The starting design was a nanobody (VHH) modelled against a transporter from Pseudomonadota, whose sequence here may represent only one domain of the protein.

Target sequence: MFRFTAQQAGLLAALSFAASAAFAAGDEAIATDRPDFVESSNVVGRSRIQVETSALLERDGSGSGGARSRVLSMPTLLRIGAGDAFELRVETDGRGIAHARDASGQRSTQAAWNDTAVGLKWHAADGGGVAPSVGVLLHADLASGSQAVRGQGVRPSLRVVGEWEFDGGYSLGVMPGVGVERNEDGRRYRYGILGLVVGKELGENLRGFAELALPKIARVRDGGTEATLDVGVAWLLSDSVQLDTMLARGLNRRTPDLAWTIGLSFKY

Starting design: QLQLVESGGGLVQAGGSMRLSCAASRNFSSYLMGWHRQAPGKQRELVAKILGDNIDYADSVKGRFTISRDNTKNTVYLQMNSLKVEDTAVYYCAAQGWKTGITYWGQGTQVTVSS

Here is the predicted structure of the unmutated complex.
């Protein structure tokens, strides 16, 4: 069982209110990066701002000796158009609340603020024929969170996404990438990123998708590879508001067994 | 790739009416469909958009223009009434895939409103 603090509830309410108050007529519909791991290839556009906020529940019940944990967080992404081809990005998993039960049956609860990342997205190609629509993302994770969860130093990453649309309402997204992290000893290491997503129109305002996500491809000494199989749906409530949800299943022991997210995104 | 073909443009006297059609090469029920226009020397501007039951119009055309769609014919329409000389422009049909954000444009059809 997870609890939200008054601070967390206040932040979510403030973001929702600000997004509602800033709705303006635009000529482009919302196209989100969430909920899937593969990012969109497009930027939000000149003079546009988009907020993608959510709740994420991660569960790991296969720990050694019957240990288990649940983590609740509030992933939030702010996207700010910087001309027609660029977008500034600020994201965080926000407040995290972890409940754990160790092998002896002892329970604990920890709460912390997660790191913030800043980034830039470049819409590099529009696509056509067999060529994909292409986006490039450069992010830097900052050591800005609570001591219990903050990373060490600035941790950059680069991702390139290609997207295609096909007849029958299908889409494909492919996102290779690379990043730099630090382990608990402070030693830097490089890791790979890969995402593959297939989407399908399910109705006029509803899309589904299935995804293979590898947010970390690394040597065992560096924590190993993380992988999930994801399925989700996105629902357009209007041309500027999206509701979405995704279920992710961990594919190895280094990945949480199950994650569930539900989110709400606003474009203004 | 989705292809859009506009038709129905031409010359009309001020105060008259005209209906534009946009035929899509495949089902567009999950796309944000819109009509845009570009007058000589001006930037392209949104005229009307439709997604499902949600419809929005530019202020300059509210009450005069109506966007509609027929999913069985893969066609979106723009009914233009009480036309004014300032409505003279090339009218473009657009479709935006909301999953990817990719926008497809038609070739455009000329509408000329004479006084």
């Amino acid at each position: 069982m997870f609890r939200f603090t008054a601070q967390q509830a206040g932040l979510l309410a403030a973001l929702s209110f600000a997004a509602s108050a800033a709705f303006a007529a635009g000529d482009e519909a919302i196209a989100t990066d969430r909920p899937d791991f593969v990012e969109s290839s497009n930027v939000v556009g000149r003079s546009r701002i988009q907020v993608e906020t959510s709740a994420l529940l991660e569960r790991d019940g296969s720990g050694s000796g019957g240990a288990r944990s649940r983590v609740l967080s509030m992933p939030t992404l702010l996207r700010i158009g910087a001309g027609d081809a660029f977008e500034l990005r600020v994201e965080t998993d926000g407040r995290g609340i972890a409940h754990a039960r160790d092998a002896s049956g002892q329970r604990s609860t920890q709460a912390a603020w997660n790191d913030t990342a800043v980034g830039l997205k470049w819409h590099a190609a529009d696509g056509g024929g067999v060529a994909p629509s292409v986006g490039v993302l450069l992010h830097a994770d900052l050591a800005s969170g609570s001591q219990a969860v903050r990373g060490q130093g600035v941790r950059p990453s680069l991702r390139v996404v290609g997207e295609w649309e096909f007849d029958g309402g299908y889409s494909l997204g492919v996102m290779p990438g690379v990043g730099v992290e630090r382990n608990e000893d402070g030693r830097r290491y490089r890791y790979g990123i890969l995402g593959l997503v297939v989407g399908k129109e399910l109705g006029e305002n509803l899309r589904g998708f299935a995804e293979l996500a590898l947010p970390k491809i690394a040597r065992v000494r560096d924590g190993g590879t993380e992988a999930t199989l994801d399925v989700g749906v996105a629902w357009l409530l209007s041309d500027s508001v999206q509701l979405d949800t995704m279920l992710a299943r961990g594919l190895n022991r280094r990945t949480p067994d199950l994650a569930w997210t539900i989110g709400l995104s606003f474009k203004y | 790739q989705l292809q859009l073909v506009e038709s129905g443009g031409g010359l009309v006297q001020a105060g008259g009416s005209m209906r534009l059609s946009c035929a899509a090469s495949r089902n567009f029920s999950s796309y944000l469909m819109g009509w845009h226009r570009q007058a000589p020397g001006k930037q392209r501007e949104l005229v009307a958009k439709i997604l499902g039951d949600n419809i929005d119009y530019a202020d300059s055309v509210k009450g005069r223009f109506t966007i509609s769609r027929d999913n069985t014919k893969n066609t979106v329409y723009l009914q233009m009434n009480s036309l004014k000389v300032e409505d003279t422009a090339v009218y473009y049909c657009a479709a935006q895939g909301w999953k990817t954000g990719i926008t497809y444009w038609g070739q455009g059809t000329q509408v000329t409103v004479s006084s």

All structures and binding outcomes were computational predictions, and none was measured. Residues were numbered sequentially along each chain, without an antibody numbering scheme.

The binder sat across an acidic surface of strands and loops. In CDR3, Trp98 lay against the target's Leu206, Arg207 and Leu236, while Thr100 and Tyr104 joined Tyr31 of CDR1 in hydrogen bonding to target Glu165. CDR1 also reached the target's Asp167, Glu201 and Glu204, and Lys49 of CDR2 formed a salt bridge with target Asp239.

With the replacement S30K in CDR1, the modelled interface deteriorated relative to the starting design. Ser30 had hydrogen bonded to Glu201 on a target strand, whereas the lysine design could not be placed reliably. Although lysine complements glutamate in charge, it was probably too long for a site where a short hydroxyl already reached its partner. Ser30 was retained.

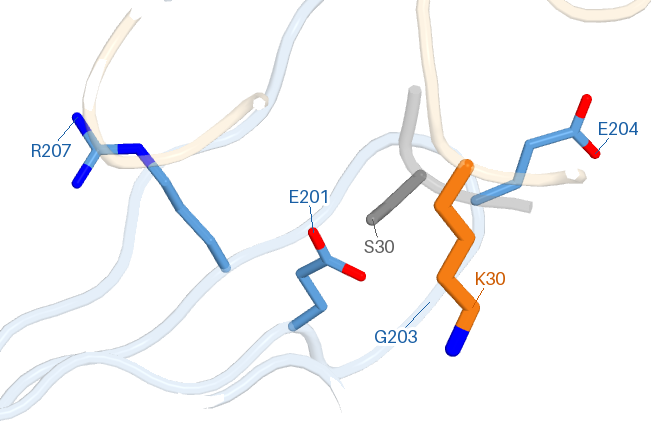
S30K is shown near target Glu201, Glu204 and Arg207, with the old side chain in gray, the new one in orange and target residues in blue. Only one of the repeated predictions is pictured each time, with dashes for its possible hydrogen bonds; some don't hold up in repeat predictions, and the text doesn't count them.

G52L, in CDR2, improved the modelled interface. Gly52 had only grazed target Glu204, but leucine rested against both Glu204 and Asn205, and the binder's Gln1 gained a contact with target Gly128. The added side chain plausibly filled space beside the target loop that glycine had left empty. This became the best design so far, and Leu52 was carried forward.

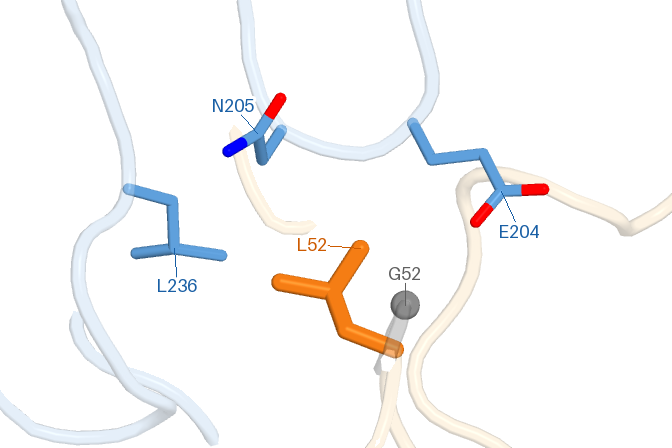
G52L is shown beside target Glu204, Asn205 and Leu236.

Combining L52K in CDR2 with T100K in CDR3 caused a large deterioration of the modelled interface. No dependable pose remained in which to examine the lysines. Leu52 had covered the target's Glu204 and Asn205, and Thr100 had nestled against Glu163 and Glu165, hydrogen bonding to Glu165 and, through its backbone, to target Asn42. Long charged side chains may have disrupted either fit, and neither replacement was kept.

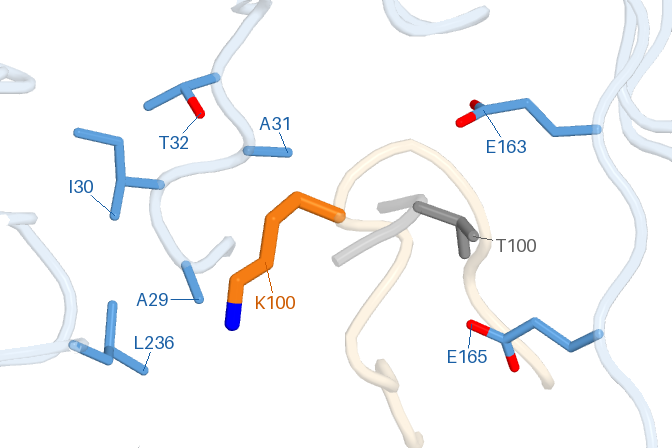
T100K is shown with the variant laid onto the earlier design's pose, near target Ala29, Ile30, Glu163 and Glu165.

When L32V in CDR1 was paired with Q96R in CDR3, the modelled interface deteriorated. Valine kept leucine's contact with target Ala29 but no longer reached Glu28. Arginine formed a salt bridge with that glutamate, giving up glutamine's hydrogen bond to the Ala29 backbone. Among other shifts, the binder's Lys49 lost its salt bridge with target Asp239. The new charge pair apparently did not repay these losses, and the design was set aside.

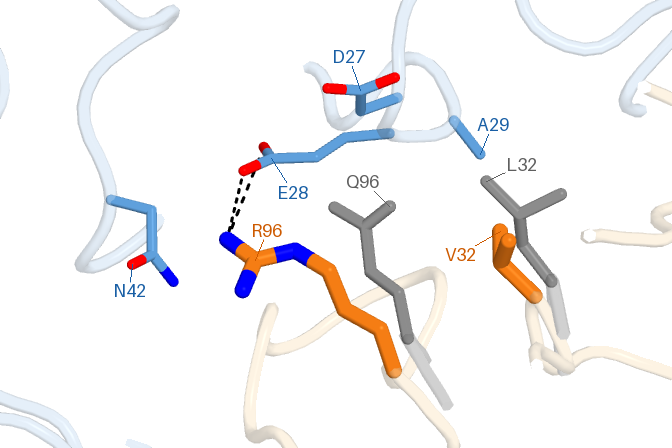
Q96R and L32V are shown with target Asp27, Glu28, Ala29 and Asn42.

The CDR3 replacements G101D and Y104Q together made the modelled interface much worse, leaving the binder's position uncertain. Gly101 had lightly touched the target's Ala31 and Asn42, and Tyr104 had hydrogen bonded to Glu165. Aspartate could have crowded the loop or been repelled by the acidic surface, although its effect was not separated from the loss of tyrosine. Both replacements were discarded.

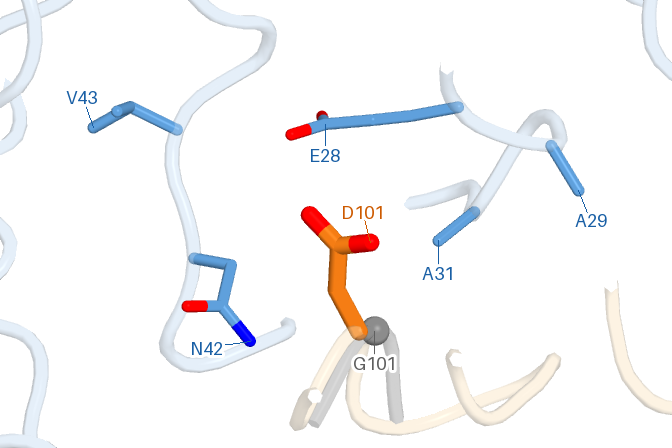
G101D is shown near target Glu28, Ala31, Asn42 and Val43.

A design carrying Q96K and T100N, both in CDR3, showed a sharp deterioration of the modelled interface and was rejected. Gln96 had contacted the target's Glu28 and Ala29, and Thr100 had engaged Asn42, Glu163 and Glu165, but the new side chains could not be located with confidence. Together with the T100K design, this suggested a close fit around threonine, though position 100 was never changed alone.

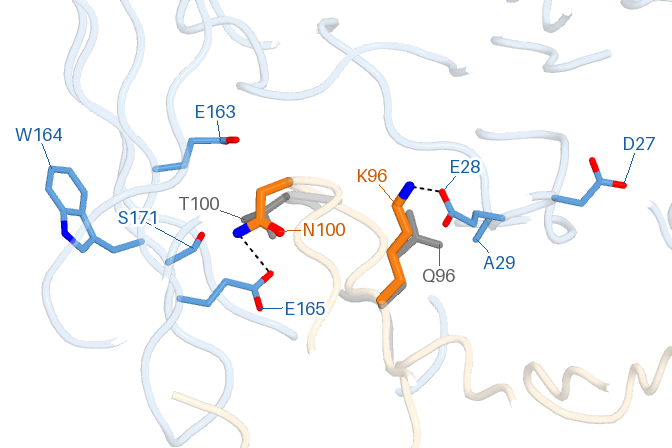
T100N and Q96K are shown with target Glu28, Ala29, Glu163 and Glu165.

With L52G in CDR2 and K99R in CDR3, the modelled interface deteriorated greatly, and no reliable pose emerged. Glycine removed the side chain that had met the target's Glu204 and Asn205, while Lys99 had formed a salt bridge with target Asp36 and lain against Arg207. Because the starting design had accommodated Gly52, arginine was the likelier cause of the lost pose, perhaps because its broad charged group fitted poorly beside Arg207. Leu52 and Lys99 stayed.

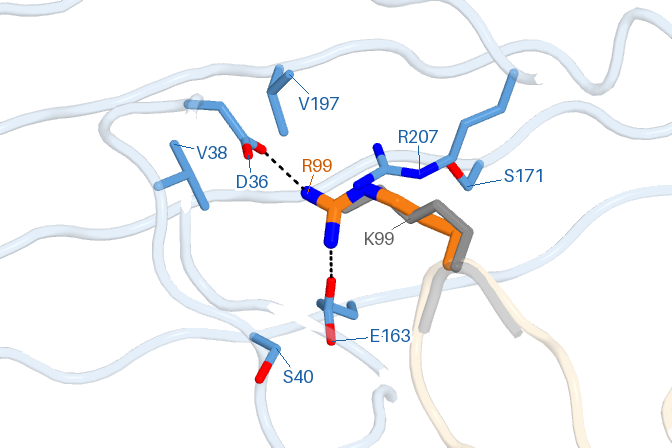
K99R is shown among target Asp36, Ser40, Glu163 and Arg207.

Y104K in CDR3 left the modelled interface about level with the best design so far. Lysine gave up tyrosine's hydrogen bond to target Glu165 and only brushed Asp126 and Gly127. The binder's Tyr31, Lys99 and Thr100 also lost polar interactions, while Ile102 gained contact with target Asn42. The contacts did not explain why these losses cost so little. Tyr104 was kept, but its apparent dispensability pointed toward G101D as the more damaging partner of Y104Q.

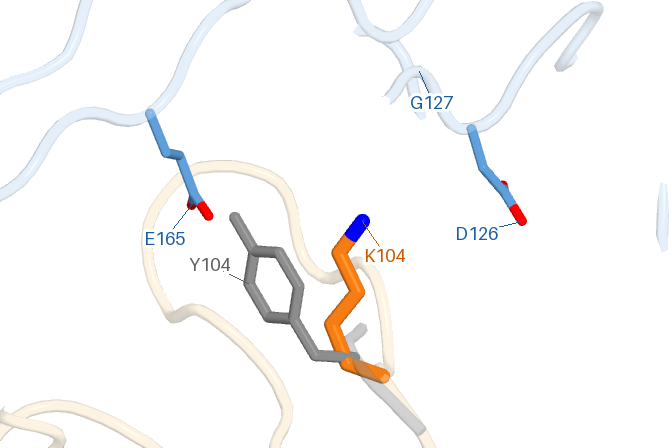
Y104K is shown near target Asp126, Gly127 and Glu165.

After N54D in CDR2, the modelled interface was essentially unchanged. Asparagine had made only marginal contact with target Asp239, whereas aspartate lay against it and hydrogen bonded to its backbone. Repulsion between the neighbouring carboxylates may have cancelled the benefit of closer contact, and the binder's Gln1 also lost touch with target Gly128. The G52L design remained the best so far.

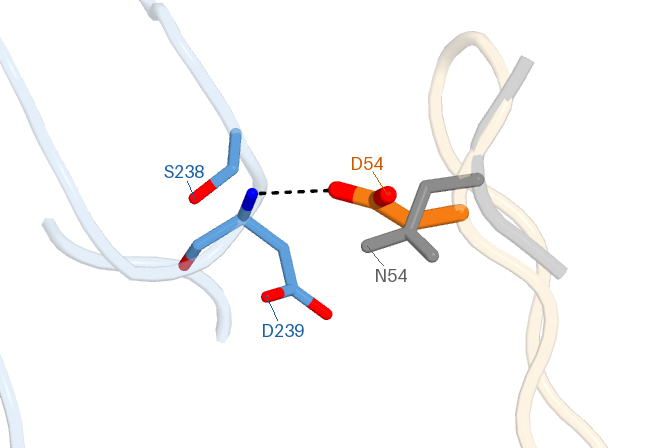
N54D is shown beside target Ser238 and Asp239.

Introducing M33V in CDR1 with L51H in CDR2 improved the modelled interface. Neither methionine nor valine at position 33 touched the target consistently. Leu51 had rested on target Asp239, and histidine preserved that contact while adding a hydrogen bond. A polar ring plausibly suited the aspartate better than a hydrocarbon did, although an indirect contribution from Val33 could not be excluded. Both replacements joined Leu52 in the best design so far.

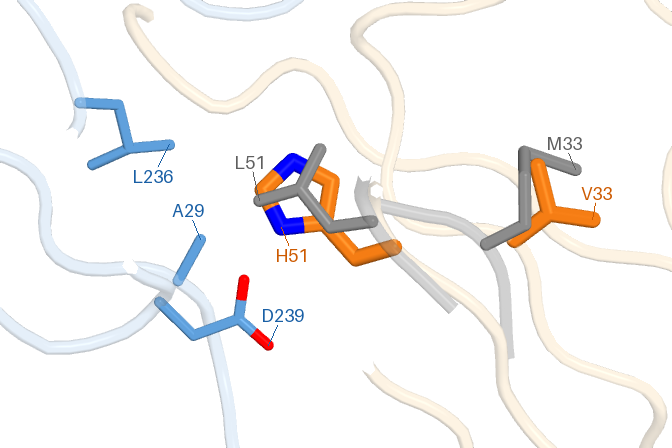
L51H and M33V are shown with target Ala29, Leu236 and Asp239.

The CDR3 replacement Q96A made little difference to the modelled interface. By this stage Gln96 contacted only target Glu28, and alanine had no persistent partner. Elsewhere, the binder's framework Asn71 gained a hydrogen bond to target Glu204. Either glutamine contributed little or the new bond offset its removal, and alanine was not adopted.

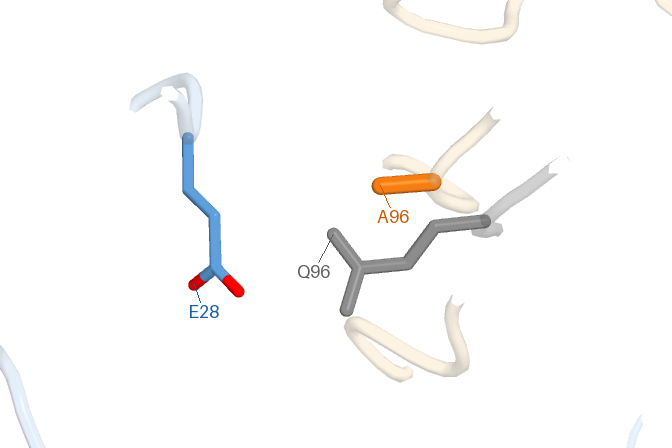
Q96A is shown next to target Glu28.

With R26Y in CDR1 and Q96M in CDR3, the modelled interface improved. Tyrosine traded arginine's salt bridge with target Asp167 for a hydrogen bond to the Phe166 backbone and packing against Asp167 and Gly168. Methionine kept the contact with target Glu28 and also reached Phe23. The binder's Leu32 shifted from Glu28 to Phe23 and Asp27, and its framework His36 hydrogen bonded to the backbone of target Ala22. The gain could have come from the tyrosine, the hydrophobic cluster around Phe23, or both. The pair was carried forward.

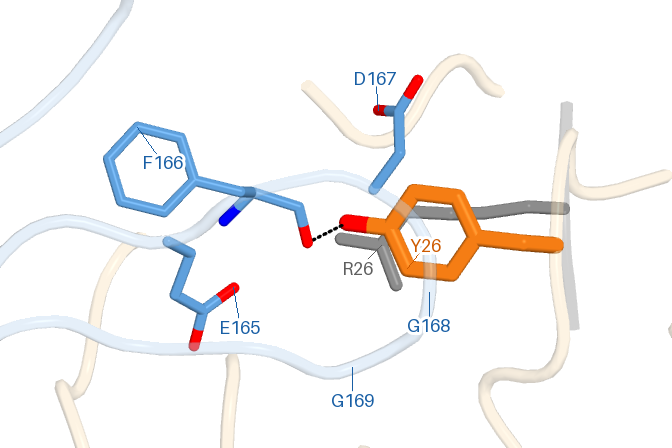
R26Y is shown along target Glu165, Phe166, Asp167, Gly168 and Gly169.

L32R in CDR1, together with I102L in CDR3, led to a severe deterioration of the modelled interface and a different pose. Leu32 had lain against the target's Phe23 and Asp27, whereas arginine met Ala29 and hydrogen bonded to the Glu204 backbone. Ile102 had contacted the target's Gly127, Ser133 and Trp164, whereas leucine met Asn42 and His123. A charge in the Phe23 cluster may have displaced the binder, but altered branching at position 102 could also have mattered. Neither replacement was retained.

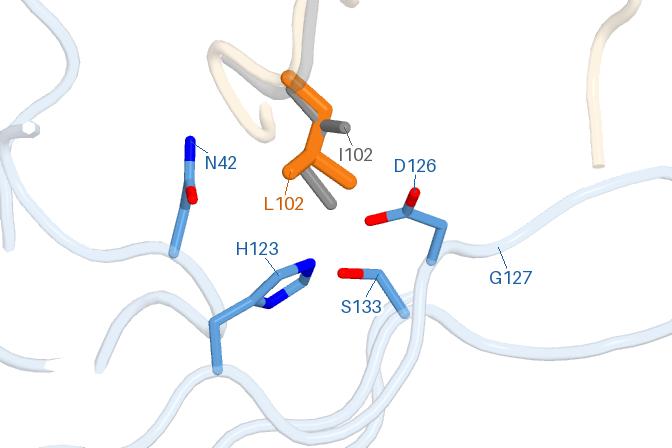
I102L is shown with the old binder laid onto the new pose, near target Asn42, His123, Gly127 and Ser133.

S29F in CDR1 caused the modelled interface to deteriorate. Phenylalanine touched target Glu204, as serine had, without gaining another partner, and the binder's Tyr26 lost its hydrogen bond to the backbone of target Phe166. The bulky ring may have nudged CDR1 out of position. Ser29 was kept.

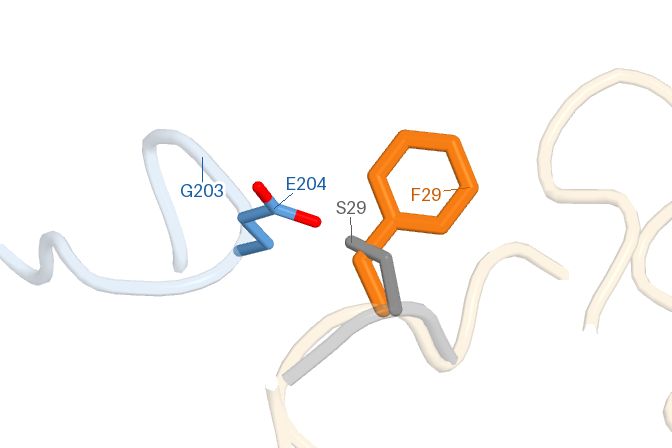
S29F is shown beside target Gly203 and Glu204.

The best design overall carried R26Y, M33V, L51H, G52L and Q96M. Its interface was predicted with confidence and ranked far above that of the starting design.

Final design: QLQLVESGGGLVQAGGSMRLSCAASYNFSSYLVGWHRQAPGKQRELVAKIHLDNIDYADSVKGRFTISRDNTKNTVYLQMNSLKVEDTAVYYCAAMGWKTGITYWGQGTQVTVSS

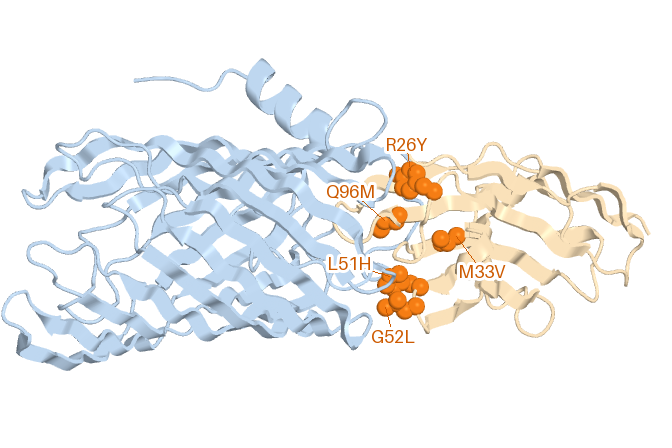
The whole final complex is shown with the target in pale blue, the binder in pale orange and the side chains that differ from the start as orange spheres.

Taken together, the predictions favored a binder anchored by CDR3, with aromatic Trp98 against the target's Leu206 and Leu236, Lys99 near Asp36 or Glu163, a compact hydroxyl-bearing Thr100 at Glu165, and hydrophobic Ile102 against Trp164. Around this core, they favored leucine at binder position 52 and small serines at 29 and 30, each supported by a single replacement. Paired replacements supported a hydrogen-bonding histidine at 51, tyrosine at 26, and hydrophobic side chains at 32 and 96 around target Phe23. Binder positions 54 and 104 tolerated the replacements made there alone.

Despite the acidic surface, no design that introduced lysine or arginine improved the modelled interface. The predictions argued against bulk at binder positions 29 and 30 and, less directly, against arginine at 32 or 99, aspartate at 101 and loss of Thr100. They favored close packing and well-placed hydrogen bonds over added positive charge.